The target is a protein from the bacterium Alloalcanivorax that contains a SecDF P1 head subdomain, and the sequence here may be just one domain of it. The site is mostly strands and loops, with a little helix at one edge.

Target: MWRCVWGILFAVSATATMAAEPNPVAKQGEAFRVSPACLASAEAGVEDQTGLPVLYIRLDGAGGELLHDFTASRVGHTMRLVDGSGEPLMASAPVIQSPLDRALMLTGFESRREAEAVAKRLRRGDGACGPL

Starting nanobody: QVQLQESGGGLVQAGGSLRLSCTVSGRIIDIIYMGWFRQAAGKGREFVAAMSTRSGKTYHTDSVKGRFTISKDSAKNTMYLQMNSLKPEDTAVYYCAHELQSLSDSGLGLSFNWGQGTQVTVSS

Folding the sequences together gives this model.
């Protein structure tokens, strides 16, 4: 008759060594929302010289001032335009070359239909315009 | 960034053909459109043709439609402009150009980046 009495192995606690992740402040601080709150118009079109598809966006006066203040302090940095749900309008984050105002042109669409789909998202979005 | 190298310019008789090449290097994934512009002596730079890098859809100015064909070889990162039925009026410096997805003031229009150019001379 074998009596098995007690082996307590204290398992070494699985301390998950969690490296502190870098704060993604650059991504959070570089987004600007455009929504009906500041949208005067959004229209798909073509660029006159090339016939390439583009999206023309016009902000209202307040939206233009917010965008100008945002971009004027960030020349040489990247930014993202987002819709009311936070969805990017562009696949990339362009470098801010100069301060922007209320009359904008977005490029890089495959068609006017693609540009119009983004225009419709902007016209139906929610939330305040400005930096996130 | 993106670097462009044009080649294939030269002297050709009217009615002849020439093929221009543009080799592309650097951050190619960021390029949305590749194309060609030209500038005749004493004139502004004008659009000739462009291609979407994603779909291959092409655009041509009216004066070159049916004579010029833009194409690419993705394995070589090279874009071509095949120029057939050349006319003396096609004489210009031809620039390979690219456009990234961009956001700009709508008053500025599209902003292409281009190479140093290659001379095409069509003699009568």
């Amino acid at each position: 008759m074998w009596r098995c009495v007690w082996g307590i192995l204290f398992a070494v606690s699985a301390t998950a060594t969690m490296a502190a992740e870098p704060n993604p402040v650059a991504k959070q601080g570089e987004a600007f929302r455009v929504s009906p709150a500041c949208l005067a118009s959004a229209e798909a079109g073509v660029e006159d010289q090339t016939g390439l598809p583009v999206l023309y966006i016009r902000l209202d006066g307040a939206g233009g001032e917010l965008l100008h203040d945002f971009t004027a302090s960030r020349v040489g940095h990247t930014m993202r335009l987002v819709d009311g749900s936070g969805e990017p309008l562009m696949a990339s984050a362009p470098v801010i070359q100069s301060p922007l105002d209320r009359a904008l042109m977005l490029t890089g669409f495959e068609s006017r239909r693609e540009a119009e789909a983004v225009a419709k998202r902007l016209r139906r979005g929610d939330g305040a315009c400005g930096p996130l | 960034q993106v670097q462009l190298q044009e080649s294939g310019g030269g002297l050709v008789q009217a009615g002849g053909s020439l093929r221009l090449s543009c080799t592309v290097s650097g951050r190619i994934i960021d390029i949305i459109y590749m194309g060609w512009f030209r500038q005749a002596a004493g004139k502004g730079r004008e659009f000739v043709a462009a291609m979407s890098t994603r779909s291959g859809k092409t655009y041509h100015t009216d004066s070159v439609k049916g004579r010029f064909t833009i194409s690419k070889d993705s394995a070589k990162n090279t874009m071509y402009l095949q120029m057939n039925s050349l006319k003396p009026e096609d004489t210009a410096v031809y620039y390979c150009a690219h456009e990234l997805q961009s956001l700009s003031d709508s008053g500025l229009g599209l902003s292409f980046n281009w190479g140093q150019g290659t001379q095409v001379t069509v003699s009568s």

Numbering runs sequentially along each chain, without an antibody scheme. Each mutant is built on the best design so far, the working design, and compared with it. Nothing here is assayed: every structure and every effect on binding is a model's prediction.

## Two neighbors in CDR3

What is the verdict on L103→E/D105→E? The nanobody's L103 nestles among target L81, M90, L100, L104 and L106, while its D105 sits near the like-charged target D101.

Strongly detrimental, by prediction, and the mutant has no reliable pose. Burying a charge among greasy side chains is the likely problem, though the second mutation also keeps a negative charge at 105.

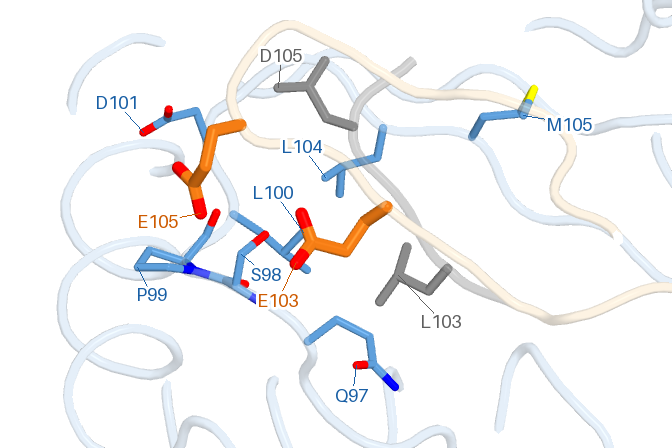
L103→E/D105→E near target L100, D101 and L104, with old side chains gray, new ones orange and target residues blue. Throughout, dashed lines are the polar contacts of just the one model drawn; the text counts only contacts that most of the models share.

## Isoleucine at 102

Does S102→I compromise binding? The serine hydrogen-bonds to target T107 through both backbone and side chain.

Yes, predicted binding falls sharply. Isoleucine reaches target M90 and L106, but the T107 bonds vanish, the pose shifts and the nanobody's Q101 loses several contacts. A branched side chain probably crowds a spot where the two backbones need to meet.

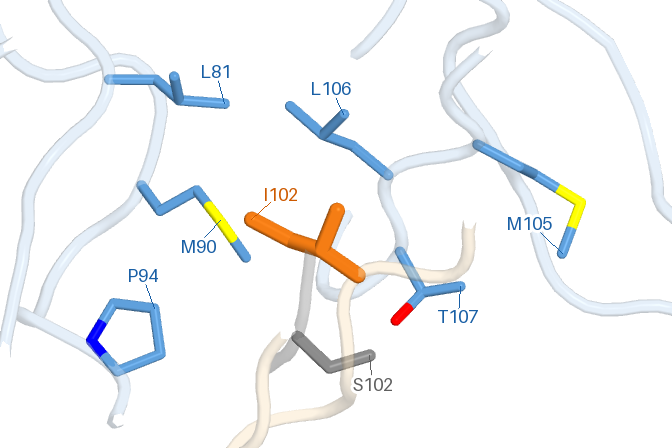
S102→I beside target M90, L106 and T107.

## A leucine and a proline

What's the binding verdict on S52→L/G109→P? In CDR2, S52 hydrogen-bonds to target E110; in CDR3, G109 only grazes target M105.

Favorable: predicted binding is stronger, and this becomes the working design. In a shifted pose, the leucine lies against target G108 and E110, and the nanobody's R54 gains a bond to the G108 backbone. Proline makes little contact but may stiffen CDR3. Either mutation could be responsible.

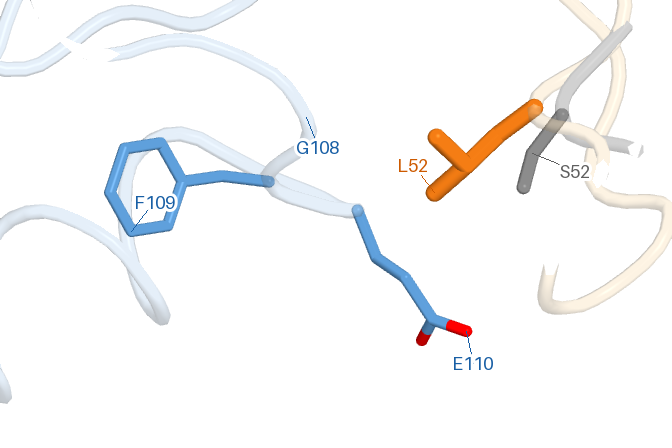
S52→L beside target G108, F109 and E110.

## Polar side chains at 32 and 104

Before I32→Q/S104→K goes on an order sheet, does it hurt binding? I32 now just brushes target S92, T107 and G108, and S104 pairs its backbone with that of target M105.

No, it is predicted to be essentially neutral, and the working design stays. Glutamine bonds to target S92 and T107, while lysine keeps the backbone pairing and leans on M105. New hydrogen bonds may only repay the cost of shedding water.

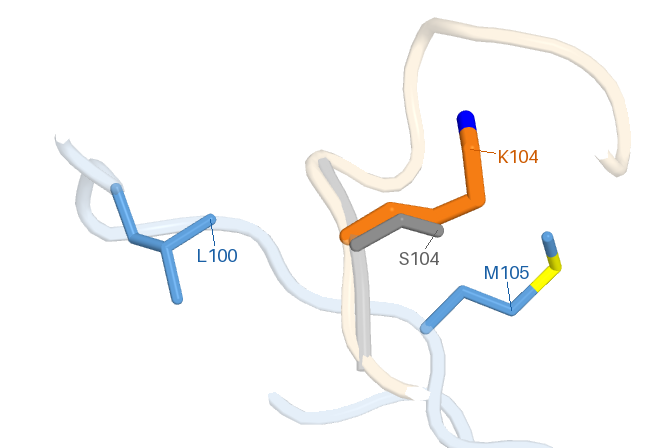
S104→K beside target L100 and M105.

## Alanine in CDR2

With T53→A, would the nanobody hold on more firmly? T53 has no lasting contact with the target.

No, the model has it holding about as firmly as before. Alanine makes no steady contact either, which probably explains the tie. The threonine stays.

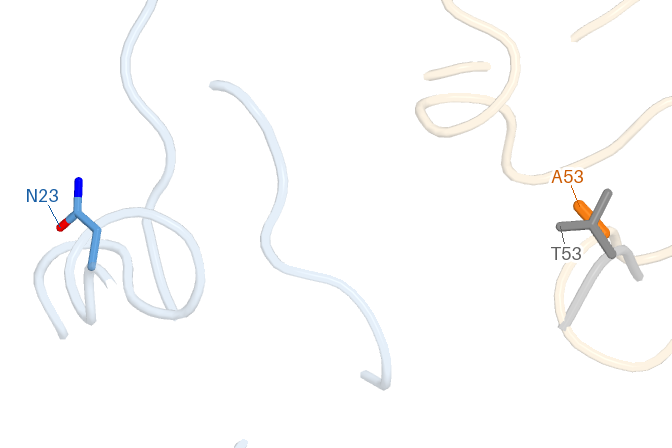
T53→A with target N23.

## Arginine at 102

And the verdict on S102→R? In the working design, the serine bonds to target S92 and pairs backbones with T107.

Detrimental, the model predicts. Arginine keeps a backbone bond to T107 but loses the one to S92, and neighboring Q101 trades its own backbone bond to T107 for a bond to S92. As with isoleucine, a larger side chain seems to disturb this close approach.

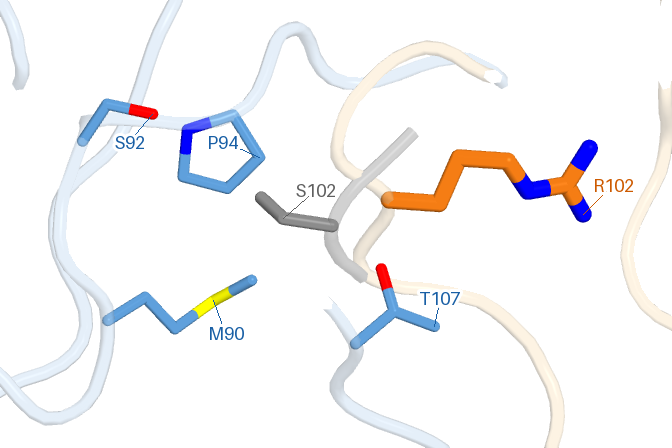
S102→R among target M90, S92, P94 and T107.

## Two larger rings

Does Y59→W/L110→F compromise binding? Y59 rests on target L52 and P53 and bonds to the E110 backbone. The nanobody's L110 lies across target E47, L52, M105 and T107, with a backbone bond to E47.

No, it matches the working design in prediction and is not adopted. Tryptophan still covers target L52 and P53, while phenylalanine gains V54 and loses M105. Both hydrogen bonds go, so the extra bulk may just offset them.

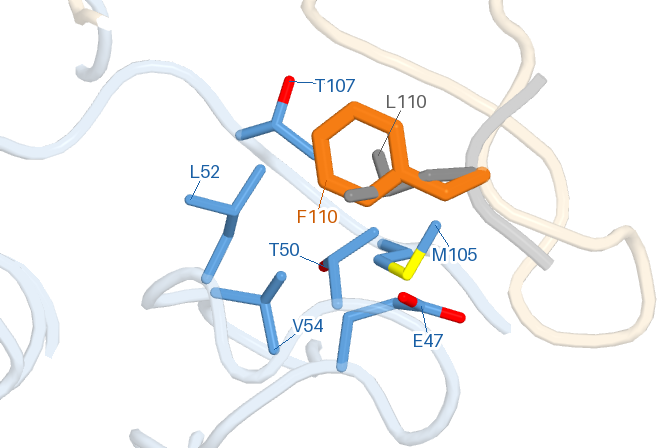
L110→F among target E47, L52, V54, M105 and T107.

## Branching at 52 and 103

How does binding fare with L52→I/L103→T? The nanobody's L52 sits against target G108 and E110, and L103 fills the hydrophobic pocket, which in this pose includes target P94.

Very unfavorably: predicted binding is much weaker, with no trustworthy pose. Threonine is probably too short and polar for the pocket, although isoleucine's different branching at 52 could also contribute.

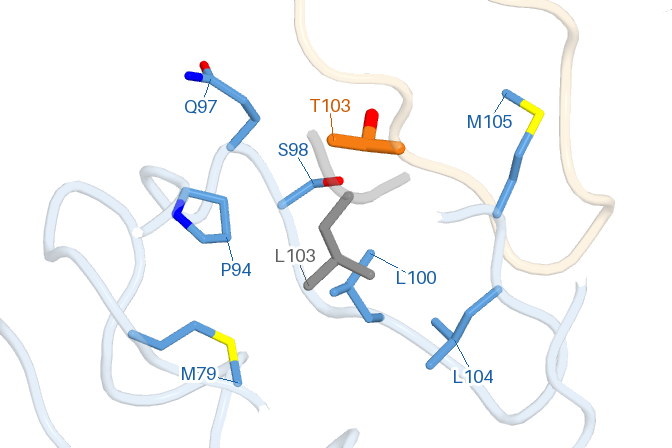
L103→T near target P94, L100, L104 and M105.

## A pair of tyrosines

Would ordering R54→Y/L103→Y cost any binding? R54 touches target A91, bonds to the G108 backbone and forms a salt bridge with E114. L103 occupies its pocket.

Yes, predicted binding suffers badly, and the model cannot place the mutant with confidence. Tyrosine has no positive charge to offer E114 and may be too large for the pocket, but the two effects cannot be separated here.

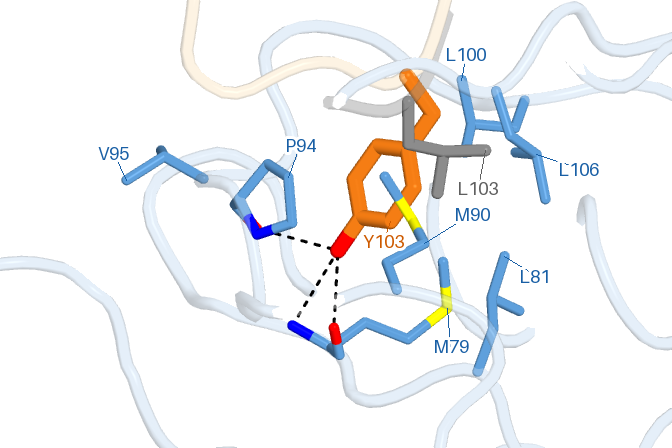
L103→Y among target L81, M90, P94, L100 and L106.

## A longer acid in CDR1

Would D30→E give a firmer grip? D30 makes no steady contact with the target.

No, the predicted grip is about the same, so D30 stays. Glutamate skims target P22 through V25, apparently too lightly to matter.

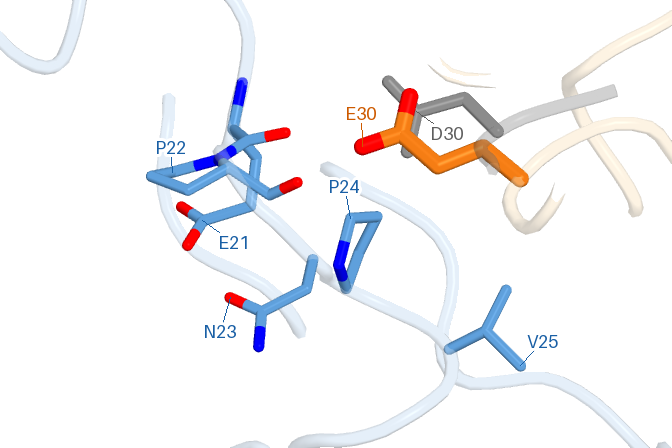
D30→E near target P22, N23, P24 and V25.

## Two acids in CDR3

Verdict on S102→E/F112→D? S102 bonds to target S92 and T107, while F112 lightly touches target T50 and L52.

Severely detrimental in the model, which finds no convincing pose. Glutamate fits the pattern of larger residues faring poorly at 102, though an acid beside target L52 may add to the damage.

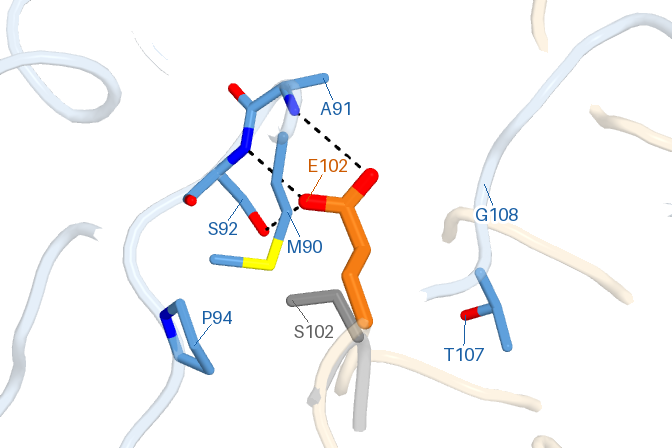
S102→E near target M90, S92, P94 and T107.

## Tyrosine at 99

Does E99→Y weaken binding? The glutamate, at the start of CDR3, makes only glancing contact with target T107.

No, it is a predicted improvement and joins the working design. Tyrosine both presses on T107 and hydrogen-bonds to it. Nearby contacts rearrange: the nanobody's Y33 gains a bond to the target F109 backbone, while Q101 and S102 lose backbone bonds to T107. The ring probably covers this uncharged spot better than an acid can.

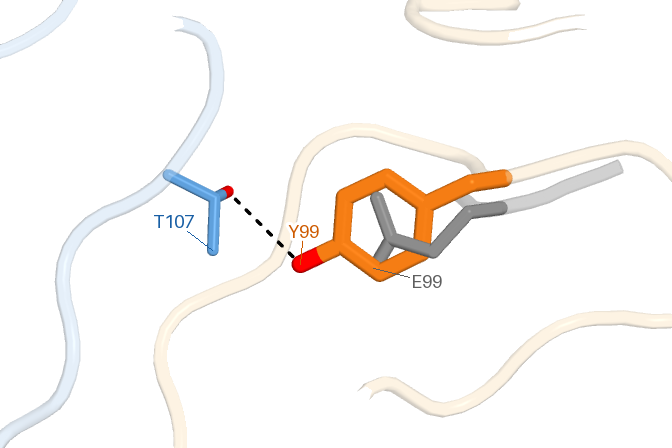
E99→Y beside target T107.

## Isoleucines for aromatics

What does Y59→I/F112→I mean for binding? Both rings lean on target L52, and Y59 also touches target P53 and bonds to the E110 backbone.

Unfavorable: much weaker predicted binding. Both positions leave target L52, with I59 touching E110 and I112 touching Q49, and the nanobody's R54 loses its salt bridge. Isoleucine likely lacks the reach of these rings, though neither mutation is tested alone.

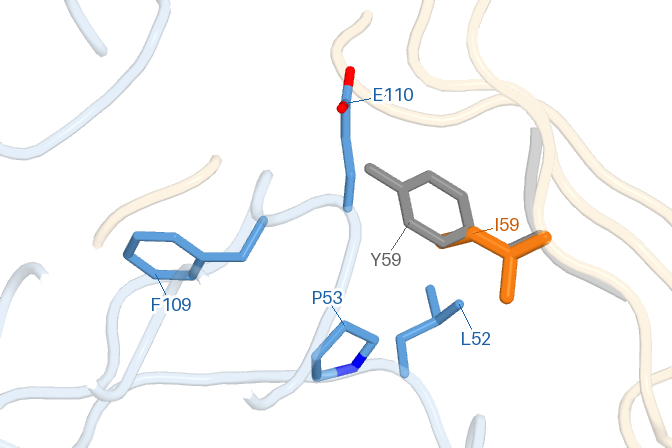
Y59→I near target L52, P53, F109 and E110.

## Glycine at 59, isoleucine at 110

Is Y59→G/L110→I going to hurt binding if ordered? Y59 covers target L52 and P53 and bonds to E110, while L110 spans target E47, L52, M105 and T107.

Yes, predicted binding drops steeply. Glycine has no steady contact, isoleucine loses M105 and the backbone bond to E47, and the pose shifts. Since the mutant with W59 holds its ground, the missing ring is a plausible cause, but the change at 110 may share the blame.

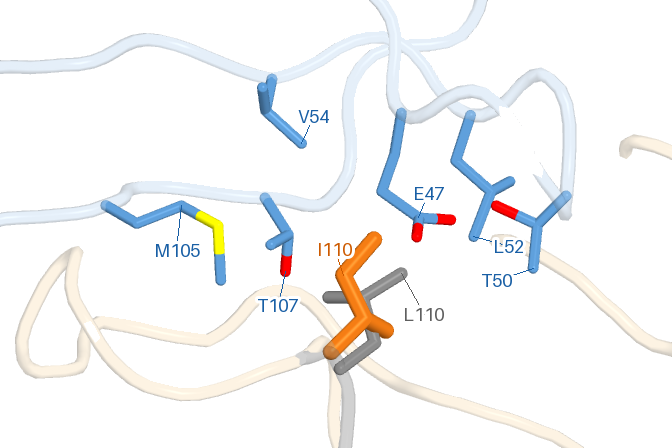
L110→I among target E47, L52, M105 and T107.

## Leucine in CDR1

Would the nanobody cling more tightly with Y33→L? Y33 touches target L52 and hydrogen-bonds to the F109 backbone.

No, far less tightly, according to the model. Leucine still touches target L52 but has no hydroxyl to bond with. The nanobody's L52, R54 and Y59 also lose contacts with target G108 and E110, suggesting that the tyrosine helps seat CDR2 against this loop.

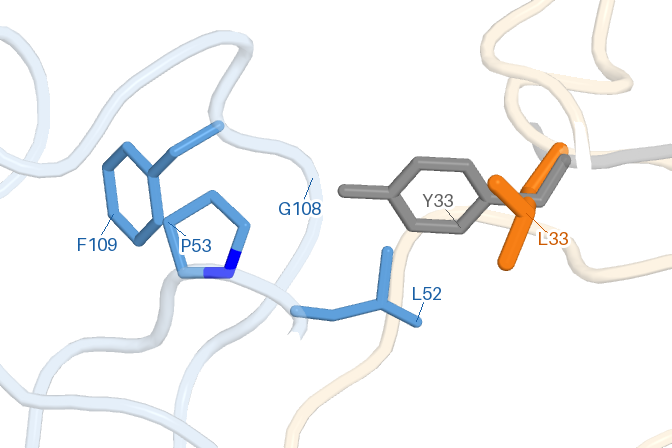
Y33→L near target L52, P53, G108 and F109.

## Swaps at 29 and 104

What is the call on I29→S/S104→I? I29 has no persistent target contact, and S104 pairs backbones with target M105.

Beneficial, by prediction, and both mutations enter the working design. Isoleucine keeps the pairing and adds side-chain contact with M105, while S29 stays clear of the target. Elsewhere, Y99 loses its bond to T107 and Q101 regains one. Isoleucine suits a strand-like backbone and a greasy neighbor, perhaps better than the lysine that also reaches M105, but an effect of S29 cannot be excluded.

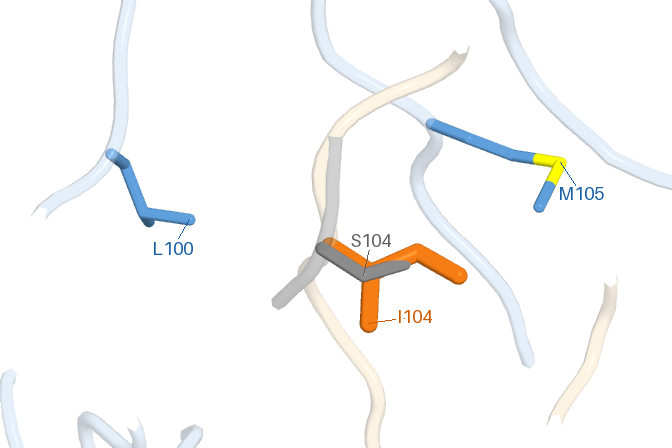
S104→I beside target L100 and M105.

## Phenylalanine at 54

Does R54→F compromise binding? The arginine rests on target A91, bonds to the G108 backbone and pairs its charge with E114.

Yes, predicted binding is far weaker. Phenylalanine keeps the A91 contact but neither polar interaction. With no second mutation involved, this suggests that arginine's charged tip is what counts, in line with the earlier Y54 mutant.

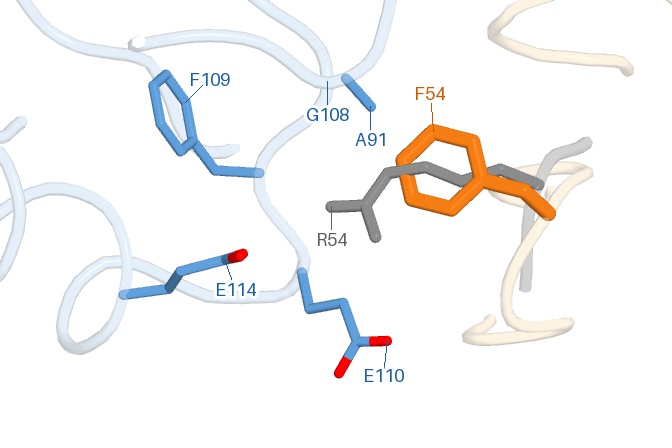
R54→F near target A91, G108, E110 and E114.

## What this target wants

The best design carries I29→S/S52→L/E99→Y/S104→I/G109→P. It is predicted to bind far better than the starting nanobody, with a confidently modelled interface.

Its sequence: QVQLQESGGGLVQAGGSLRLSCTVSGRISDIIYMGWFRQAAGKGREFVAAMLTRSGKTYHTDSVKGRFTISKDSAKNTMYLQMNSLKPEDTAVYYCAHYLQSLIDSGLPLSFNWGQGTQVTVSS

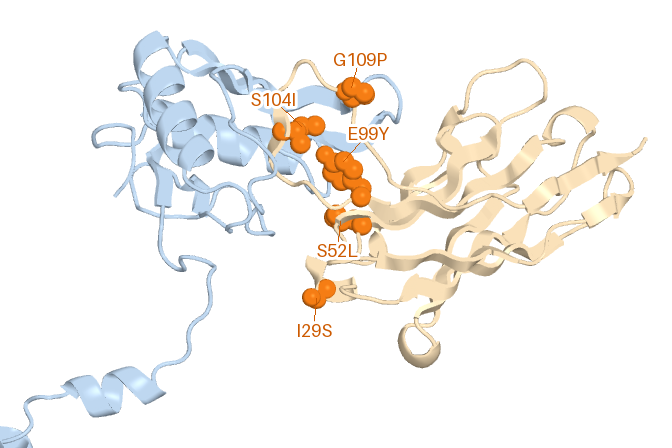
The final complex, with the target pale blue, the nanobody pale orange and side chains that differ from the start as orange spheres.

The predictions favor a CDR3 that pairs its backbone with target A103, M105 and T107 through nanobody positions 106, 104 and 102. Along that stretch, they favor a small serine at 102, leucine at 103 for the hydrophobic pocket, and probably isoleucine at 104 against M105. Tyrosine at 99 suits target T107.

Around target L52, the model prefers broad side chains: tyrosine at nanobody position 33, an aromatic at 59, leucine or phenylalanine at 110, and probably phenylalanine at 112. In CDR2, it favors arginine at 54 for target G108 and E114. Leucine at 52 and proline at 109 help as a pair.

The predictions argue against enlarging 102, replacing R54 with a ring or swapping Y33 for leucine. Polar or bulky residues at 103 and small ones at 59 also look unwise, though that evidence comes only from double mutants. The conservative changes at 30 and 53, which scarcely meet the target, make no predicted difference.